Researcher: The target is small ribosomal subunit protein bS6 from Chloroflexota, with this sequence: MREYELTFIVSPSGEEDQLQATIERVSRLVAGVEGEVTDVQPWGRRRLAYPIRHQRDGYFVTLRLRCRAQATAEIERALGLTEEVLRHLLVRWEAA

The starting nanobody, numbered sequentially along its chain, is: EVQLVESGGGLVQAGGSLRLSCVASGITVSENLLAWYRQPPGNERDWVASIFSRITSYADSVKGRFTVSRDNAKNTLYLQMNSLEPEDTATYYCWDGGSDIWGQGTLVTVSS

The predicted pose of the binder on its target:
């Protein structure tokens, strides 16, 4: 098991509860590969440097998660297919 | 409809403690992503702490000093703030991630 930081941007357009629903969906994806979300950091609505899918801002969220290294490709693939996620970045988390 | 009402702010000396409360209606605090943010004077609103299911999370600047918790029977979110520093001076806001609704804020002033 290794620790990762997953930062993603949720589209501000959509249903009222889209941010929370997206976080729940990502948490289920992580659980489905026997991983665990250990931290949820909602940074808030922030402006994008460039528009993505005609959106000029989005909700930025960082999750810390623990999973097997082999599971990261599946998590990233699933996020790439998630319409409300404009961008994601998964990096290995290192203390210090 | 969702309402969040913060209370518990005030003036406290550095090193002191304060407990903030956020009473919610229109949501069930046990199921939602809830968070505390703060806005220092003249600055932008920053994330402080969040609770989602059993997961509690903290900004680095408050880790070890602040504790977020909830009382599901009272539908209330809490922020216990210990070892307060003048840099913690801000208006503190409760936020519901499900509805994207904010409370009115409660002012915390930490004097040196």
């Amino acid at each position: 098991m290794r620790e990762y930081e997953l930062t993603f941007i949720v589209s501000p357009s959509g249903e009222e509860d889209q941010l929370q629903a997206t976080i729940e969906r990502v948490s289920r994806l992580v659980a489905g590969v026997e991983g665990e979300v250990t931290d949820v950091q909602p940074w808030g609505r922030r402006r994008l440097a460039y528009p993505i899918r005609h959106q000029r801002d989005g909700y930025f969220v960082t999750l810390r998660l623990r999973c097997r290294a082999q599971a990261t490709a599946e998590i990233e693939r699933a996020l790439g297919l998630t319409e409300e996620v404009l961008r994601h970045l998964l990096v290995r988390w290192e203390a210090a | 409809e969702v309402q969040l009402v913060e209370s518990g702010g005030g003036l406290v000396q550095a090193g002191g403690s304060l407990r903030l409360s956020c009473v919610a209606s229109g949501i069930t605090v046990s199921e939602n992503l809830l968070a505390w943010y703060r806005q220092p004077p003249g600055n932008e609103r920053d994330w402080v702490a969040s609770i989602f299911s059993r997961i509690t999370s903290y900004a680095d600047s408050v880790k070890g000093r602040f504790t977020v918790s909830r009382d599901n029977a009272k539908n209330t979110l809490y922020l216990q703030m210990n070892s307060l520093e003048p840099e913690d001076t801000a208006t503190y806001y409760c936020w519901d991630g499900g509805s994207d609704i904010w409370g009115q804020g409660t002012l915390v002033t930490v004097s040196s």

Modeller: All structures and effects on binding described here are computational predictions, not laboratory measurements.

Researcher: What does S50Y do in the binder's CDR2?

Modeller: It scores far below the starting design, which remains the parent. The binder's Ser50 hydrogen-bonds to the backbone of target Val40 and rests against Pro42. With tyrosine, no reliable binding arrangement emerges. The ring probably needs more room than this close approach to the target's strand allows.

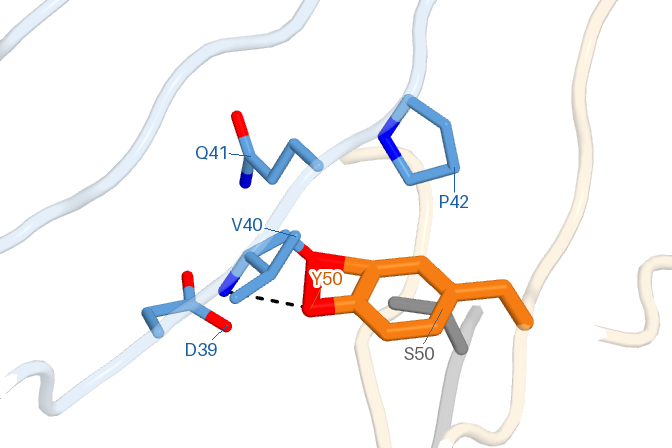
S50Y beside target Asp39 to Pro42, with the old side chain in gray, the new one in orange and target residues in blue. Each close-up shows one of several predicted models, with close polar atoms joined by dashes; the text goes by what most predictions agree on, which may be fewer bonds.

Researcher: And G97N, in CDR3?

Modeller: That change is computed to be strongly unfavorable. The binder's Gly97 only grazes Leu19 and Gln20 on the target's helix, yet the asparagine version cannot be placed with confidence. Glycine may provide clearance or a backbone shape that the loop needs.

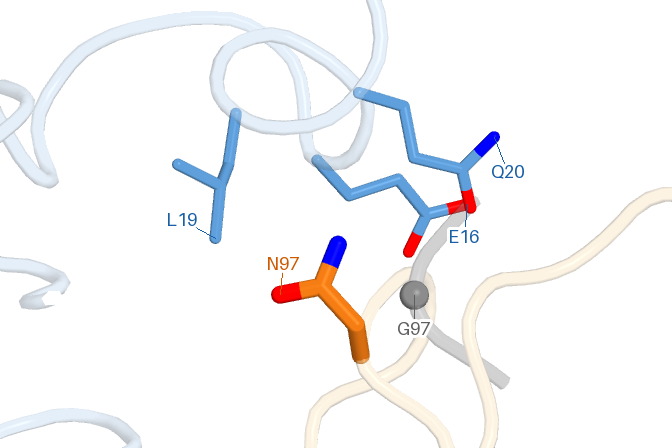
G97N with target Glu16, Leu19 and Gln20.

Researcher: How does the CDR3 pair G97H/S99R fare?

Modeller: It is predicted to be very harmful. His97 lies against target Leu19 and hydrogen-bonds to the Gln20 backbone, while Arg99 forms salt bridges with Glu16 and Asp17, where serine hardly reached Glu16. However, the binder loses Asn32's contact with Gln20, Trp95's with Leu19, and Gly98's backbone hydrogen bond to Gln20. The new interactions seem to come at the expense of the existing fit.

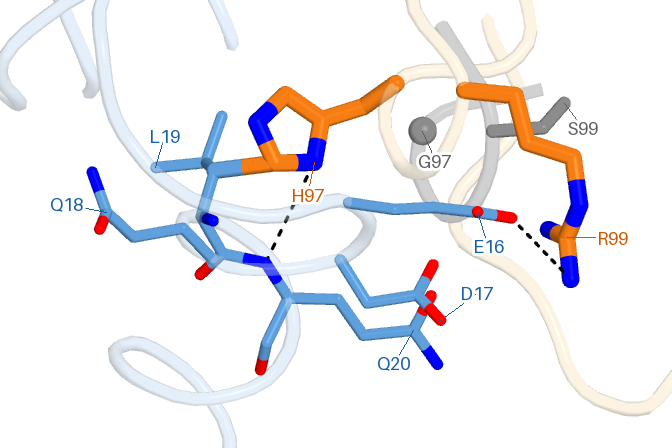
G97H/S99R along target Glu16 to Gln20.

Researcher: What about N32P/D100N, spanning CDR1 and CDR3?

Modeller: This candidate scores above the parent and takes its place. Pro32 has less contact with target Gln20 than asparagine did, but the binder's Leu33 now settles against that residue. Asn100 keeps aspartate's hydrogen bond to target Tyr59, though not the packing against it. Proline may stiffen CDR1, and the neutral amide may be more comfortable near the target's acidic Glu16. This comparison cannot divide the credit.

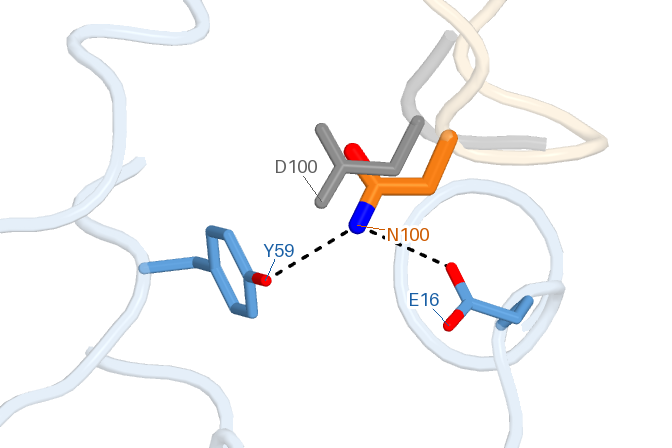
D100N with target Glu16 and Tyr59.

Researcher: On that parent, what comes of S57I in CDR2?

Modeller: A strongly unfavorable prediction. The binder's Ser57 hydrogen-bonds to target Asp39 and the Val40 backbone. Isoleucine is bulkier and has no hydroxyl to offer these polar groups, which may be why the complex becomes uncertain.

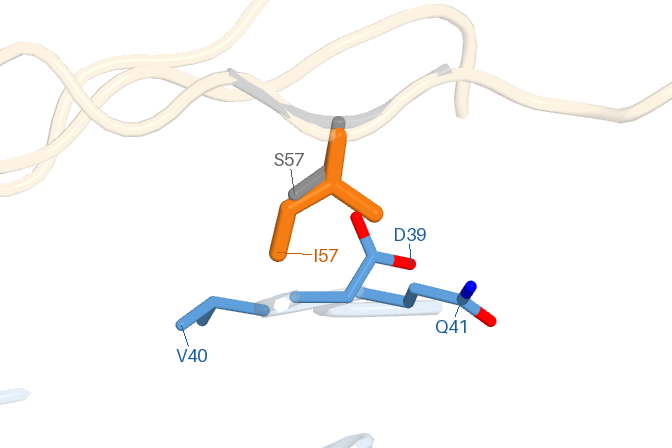
S57I overlaid on the parent's pose, by target Asp39, Val40 and Gln41.

Researcher: How does A35L/N100Y compare?

Modeller: It scores far below the parent. The binder's Ala35, at the end of CDR1, sits just within reach of target Pro42, and Asn100 bonds to Tyr59. Both replacements add bulk, so crowding is plausible, but without a dependable pose I cannot locate the problem.

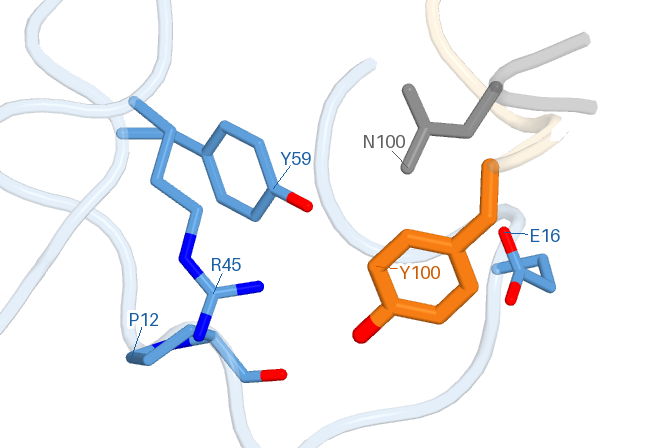
N100Y overlaid on the parent's pose, among target Pro12, Glu16, Arg45 and Tyr59.

Researcher: And P32S/N100D?

Modeller: Together they are computed to be highly unfavorable. The parent's light Pro32 contact with target Gln20 and its Asn100 bond to Tyr59 give way to an unresolved interface. Serine relaxes proline's backbone constraint and aspartate restores a negative charge; either could matter.

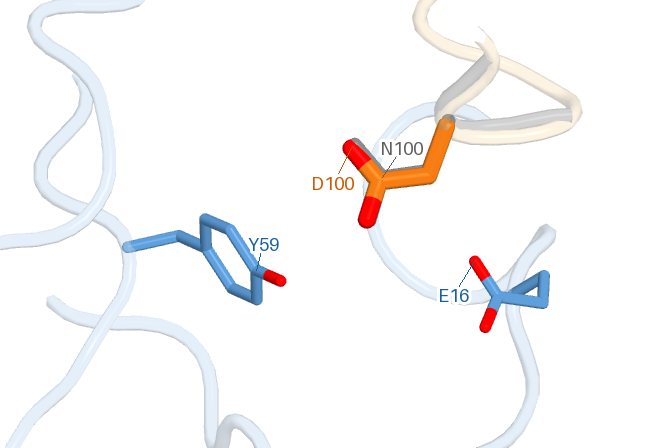
N100D overlaid on the parent's pose, near target Glu16 and Tyr59.

Researcher: What happens with S57A?

Modeller: Alanine is predicted to be very harmful. It removes just the hydroxyl that bonds to target Asp39 and Val40, and no trustworthy pose remains. Since a smaller residue fares badly too, bulk alone is unlikely to explain the isoleucine result. The hydrogen bonding appears to be what counts.

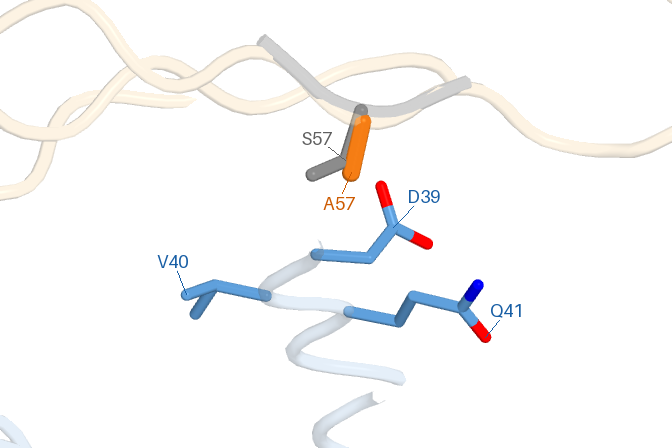
S57A overlaid on the parent's pose, beside target Asp39, Val40 and Gln41.

Researcher: Where does N100G land?

Modeller: It scores below the parent. The binder gives up its hydrogen bond to target Tyr59, and glycine makes no lasting contact in return. This suggests that the amide contributes something beyond simply being uncharged.

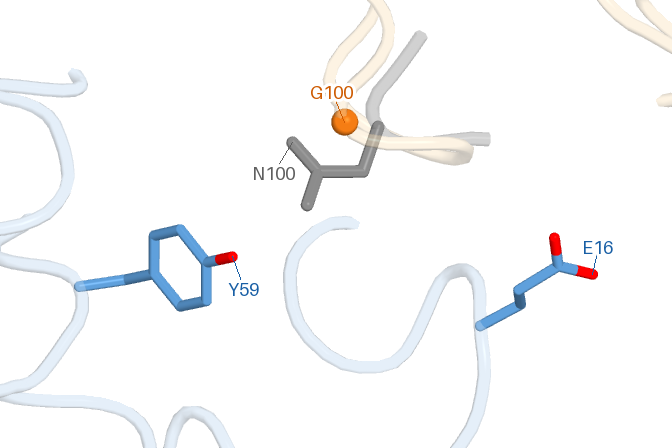
N100G with target Glu16 and Tyr59.

Researcher: What is the prediction for S50L?

Modeller: Strongly unfavorable, with no clear placement on the target. Leucine might seem a suitable neighbor for the target's nonpolar Pro42, but its side chain cannot replace serine's bond to the Val40 backbone. Taken with tyrosine, this points to a site that wants something small and polar.

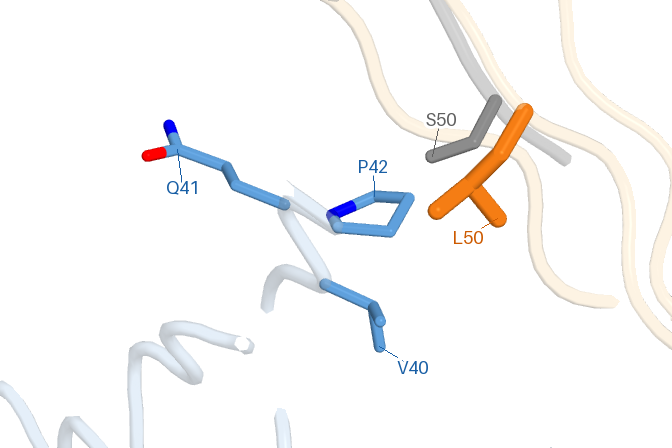
S50L beside target Val40, Gln41 and Pro42.

Researcher: What does D96T do in CDR3?

Modeller: It is computed to be favorable, and this candidate becomes the parent. Neither aspartate nor threonine makes steady contact with the target, so the effect looks indirect. The binder's Pro32 now nestles against target Gln20 and Glu24, and Phe52 reaches Ser27. Meanwhile, binder Glu31 loses its backbone bond to Gln20, and Trp95 leaves Pro42. Threonine may reshape the loop, or removing a negative charge may suit this acidic surface; the contacts do not settle which.

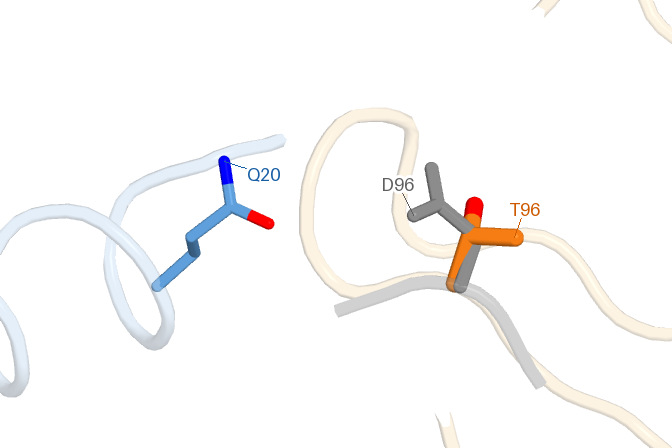
D96T with target Gln20.

Researcher: With threonine carried forward, how does G97S/N100Y do?

Modeller: It scores far below the parent. Ser97 touches and hydrogen-bonds to target Gln20, which glycine only brushed. The parent's Asn100 leans on Glu16 and bonds to Tyr59, whereas Tyr100 lies against Glu16 and Leu19 and bonds to the Leu19 backbone. In CDR1, Pro32 loses its packing with Gln20 and Glu24, and Leu33 its packing with Gln20. The altered CDR3 may be unseating its neighboring loop from the helix.

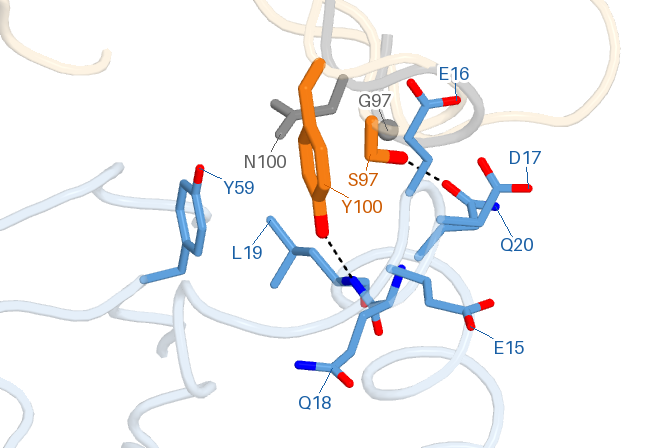
G97S/N100Y with target Glu15 to Gln20 and Tyr59.

Researcher: And the pair S99D/N100H?

Modeller: The predicted harm is large. Asp99, like serine, scarcely meets target Glu16, but brings a like charge near it. His100 rests on Tyr59 without asparagine's hydrogen bond or Glu16 contact. The binder regains Glu31's backbone bond to Gln20 and the contacts of Leu33 and Trp95 with Pro42, while Pro32 and Leu33 lose their snug fit against the helix. That resembles a slide back toward the starting arrangement, though I cannot assign it to either change.

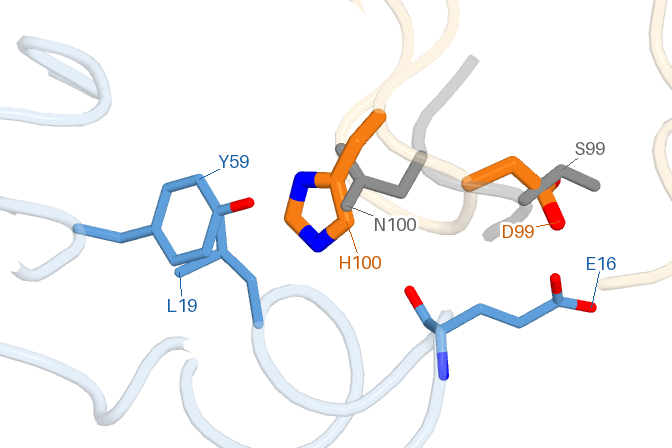
S99D/N100H with target Glu16, Leu19 and Tyr59.

Researcher: How about G97R alone?

Modeller: It is computed to be strongly unfavorable. Arginine reaches beyond glycine's glancing contacts to form a salt bridge with target Asp17 and press against Gln20. But the binder's Gly98 loses its backbone bond to Gln20, and Asn100 comes away from Glu16. An exposed salt bridge, competing with water, apparently cannot repay the disturbance to the loop.

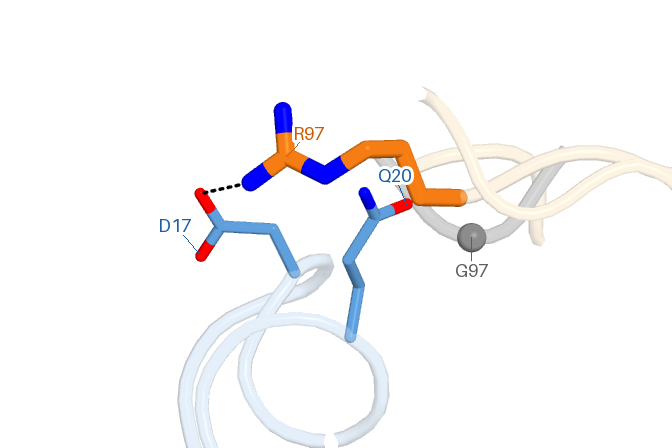
G97R with target Asp17 and Gln20.

Researcher: What does L33V/S57Y give?

Modeller: A candidate that scores far below the parent, with no convincing pose. The binder's Leu33 normally holds target Gln20 through a backbone hydrogen bond and close packing, while Ser57 bonds to Asp39 and Val40. Tyrosine's hydroxyl sits much farther out than serine's, so position 57 could account for the result, leaving valine's own effect unknown.

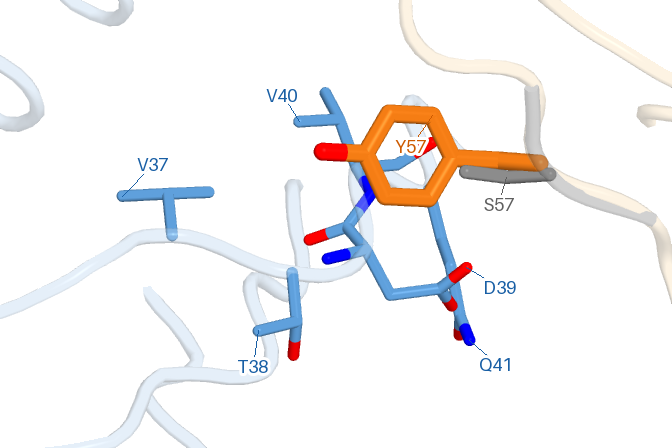
S57Y overlaid on the parent's pose, along target Val37 to Gln41.

Researcher: And S57R?

Modeller: Arginine is predicted to be very harmful, and the binder's position becomes uncertain. In principle it could pair with target Asp39, but its long side chain is probably unable to reproduce serine's short-range bonds to both that residue and the Val40 backbone.

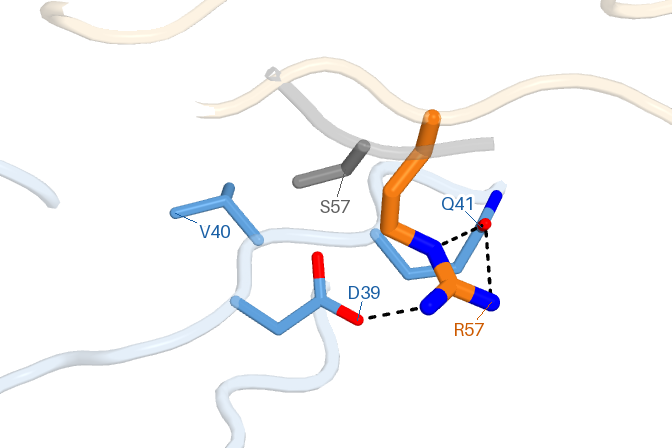
S57R beside target Asp39, Val40 and Gln41.

Researcher: What is the effect of N100D by itself?

Modeller: It scores far below the parent. Aspartate still hydrogen-bonds to target Tyr59 and also lies against it, but asparagine's contact with Glu16 is gone. The side chains are nearly the same shape, so repulsion from Glu16 is a reasonable inference. This isolates a preference for asparagine in this parent, without showing what Pro32 contributes.

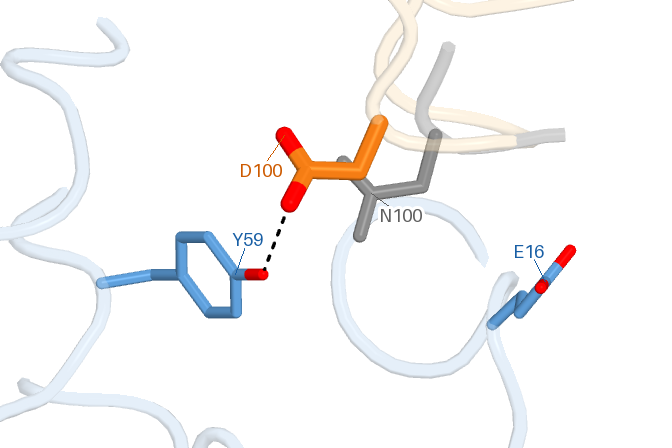
N100D with target Glu16 and Tyr59.

Researcher: How does A35M/G97L fare?

Modeller: The pair is computed to be highly unfavorable and yields no reliable complex. The binder's Ala35 only skims target Pro42, as Gly97 does Glu16, Asp17 and Gln20. Such light contact need not mean spare room for larger hydrophobic residues, although their separate effects are unresolved.

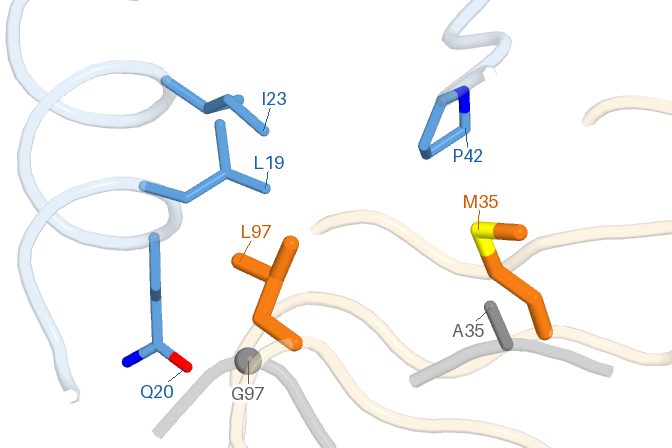
A35M/G97L with target Leu19, Gln20, Ile23 and Pro42.

Researcher: Which design comes out best overall?

Modeller: The one carrying N32P/D96T/D100N. It scores far above the start, and its interface is predicted with confidence. Its sequence is: EVQLVESGGGLVQAGGSLRLSCVASGITVSEPLLAWYRQPPGNERDWVASIFSRITSYADSVKGRFTVSRDNAKNTLYLQMNSLEPEDTATYYCWTGGSNIWGQGTLVTVSS

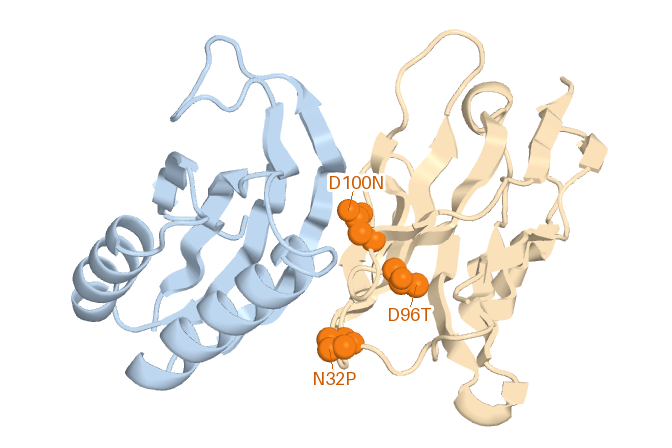
The final complex, with the target in pale blue, the binder in pale orange and side chains that differ from the start as orange spheres.

Researcher: What does this target want from a binder?

Modeller: Along the target's strand, the predictions favor small hydroxyl side chains at binder positions 50 and 57, both bonding to the Val40 backbone, with Ser57 also engaging Asp39. Around them, binder Tyr37 bonds to the Pro42 backbone, Trp47 covers Gln41 to Trp43, and Ile55 meets Val37 and Asp39. Phe52 spans Val40 and the helix, and Trp95 contacts Leu19. These aromatic and hydrophobic residues are never varied here, so their roles rest on modelled contacts alone.

On the helix, the favored design sets Pro32 and Leu33 against target Gln20, which also takes backbone hydrogen bonds from Leu33 and Gly98. In CDR3, the predictions prefer threonine to aspartate at 96, glycine at 97, and a neutral amide at 100 between target Glu16 and Tyr59.

They argue against replacing Ser50 or Ser57, adding a side chain at 97, or putting negative charge near Glu16. Bulk at 35 is also suspect, though it appears only alongside other changes. New salt bridges or hydrogen bonds bring no predicted gain when they cost the binder its existing hold around Gln20.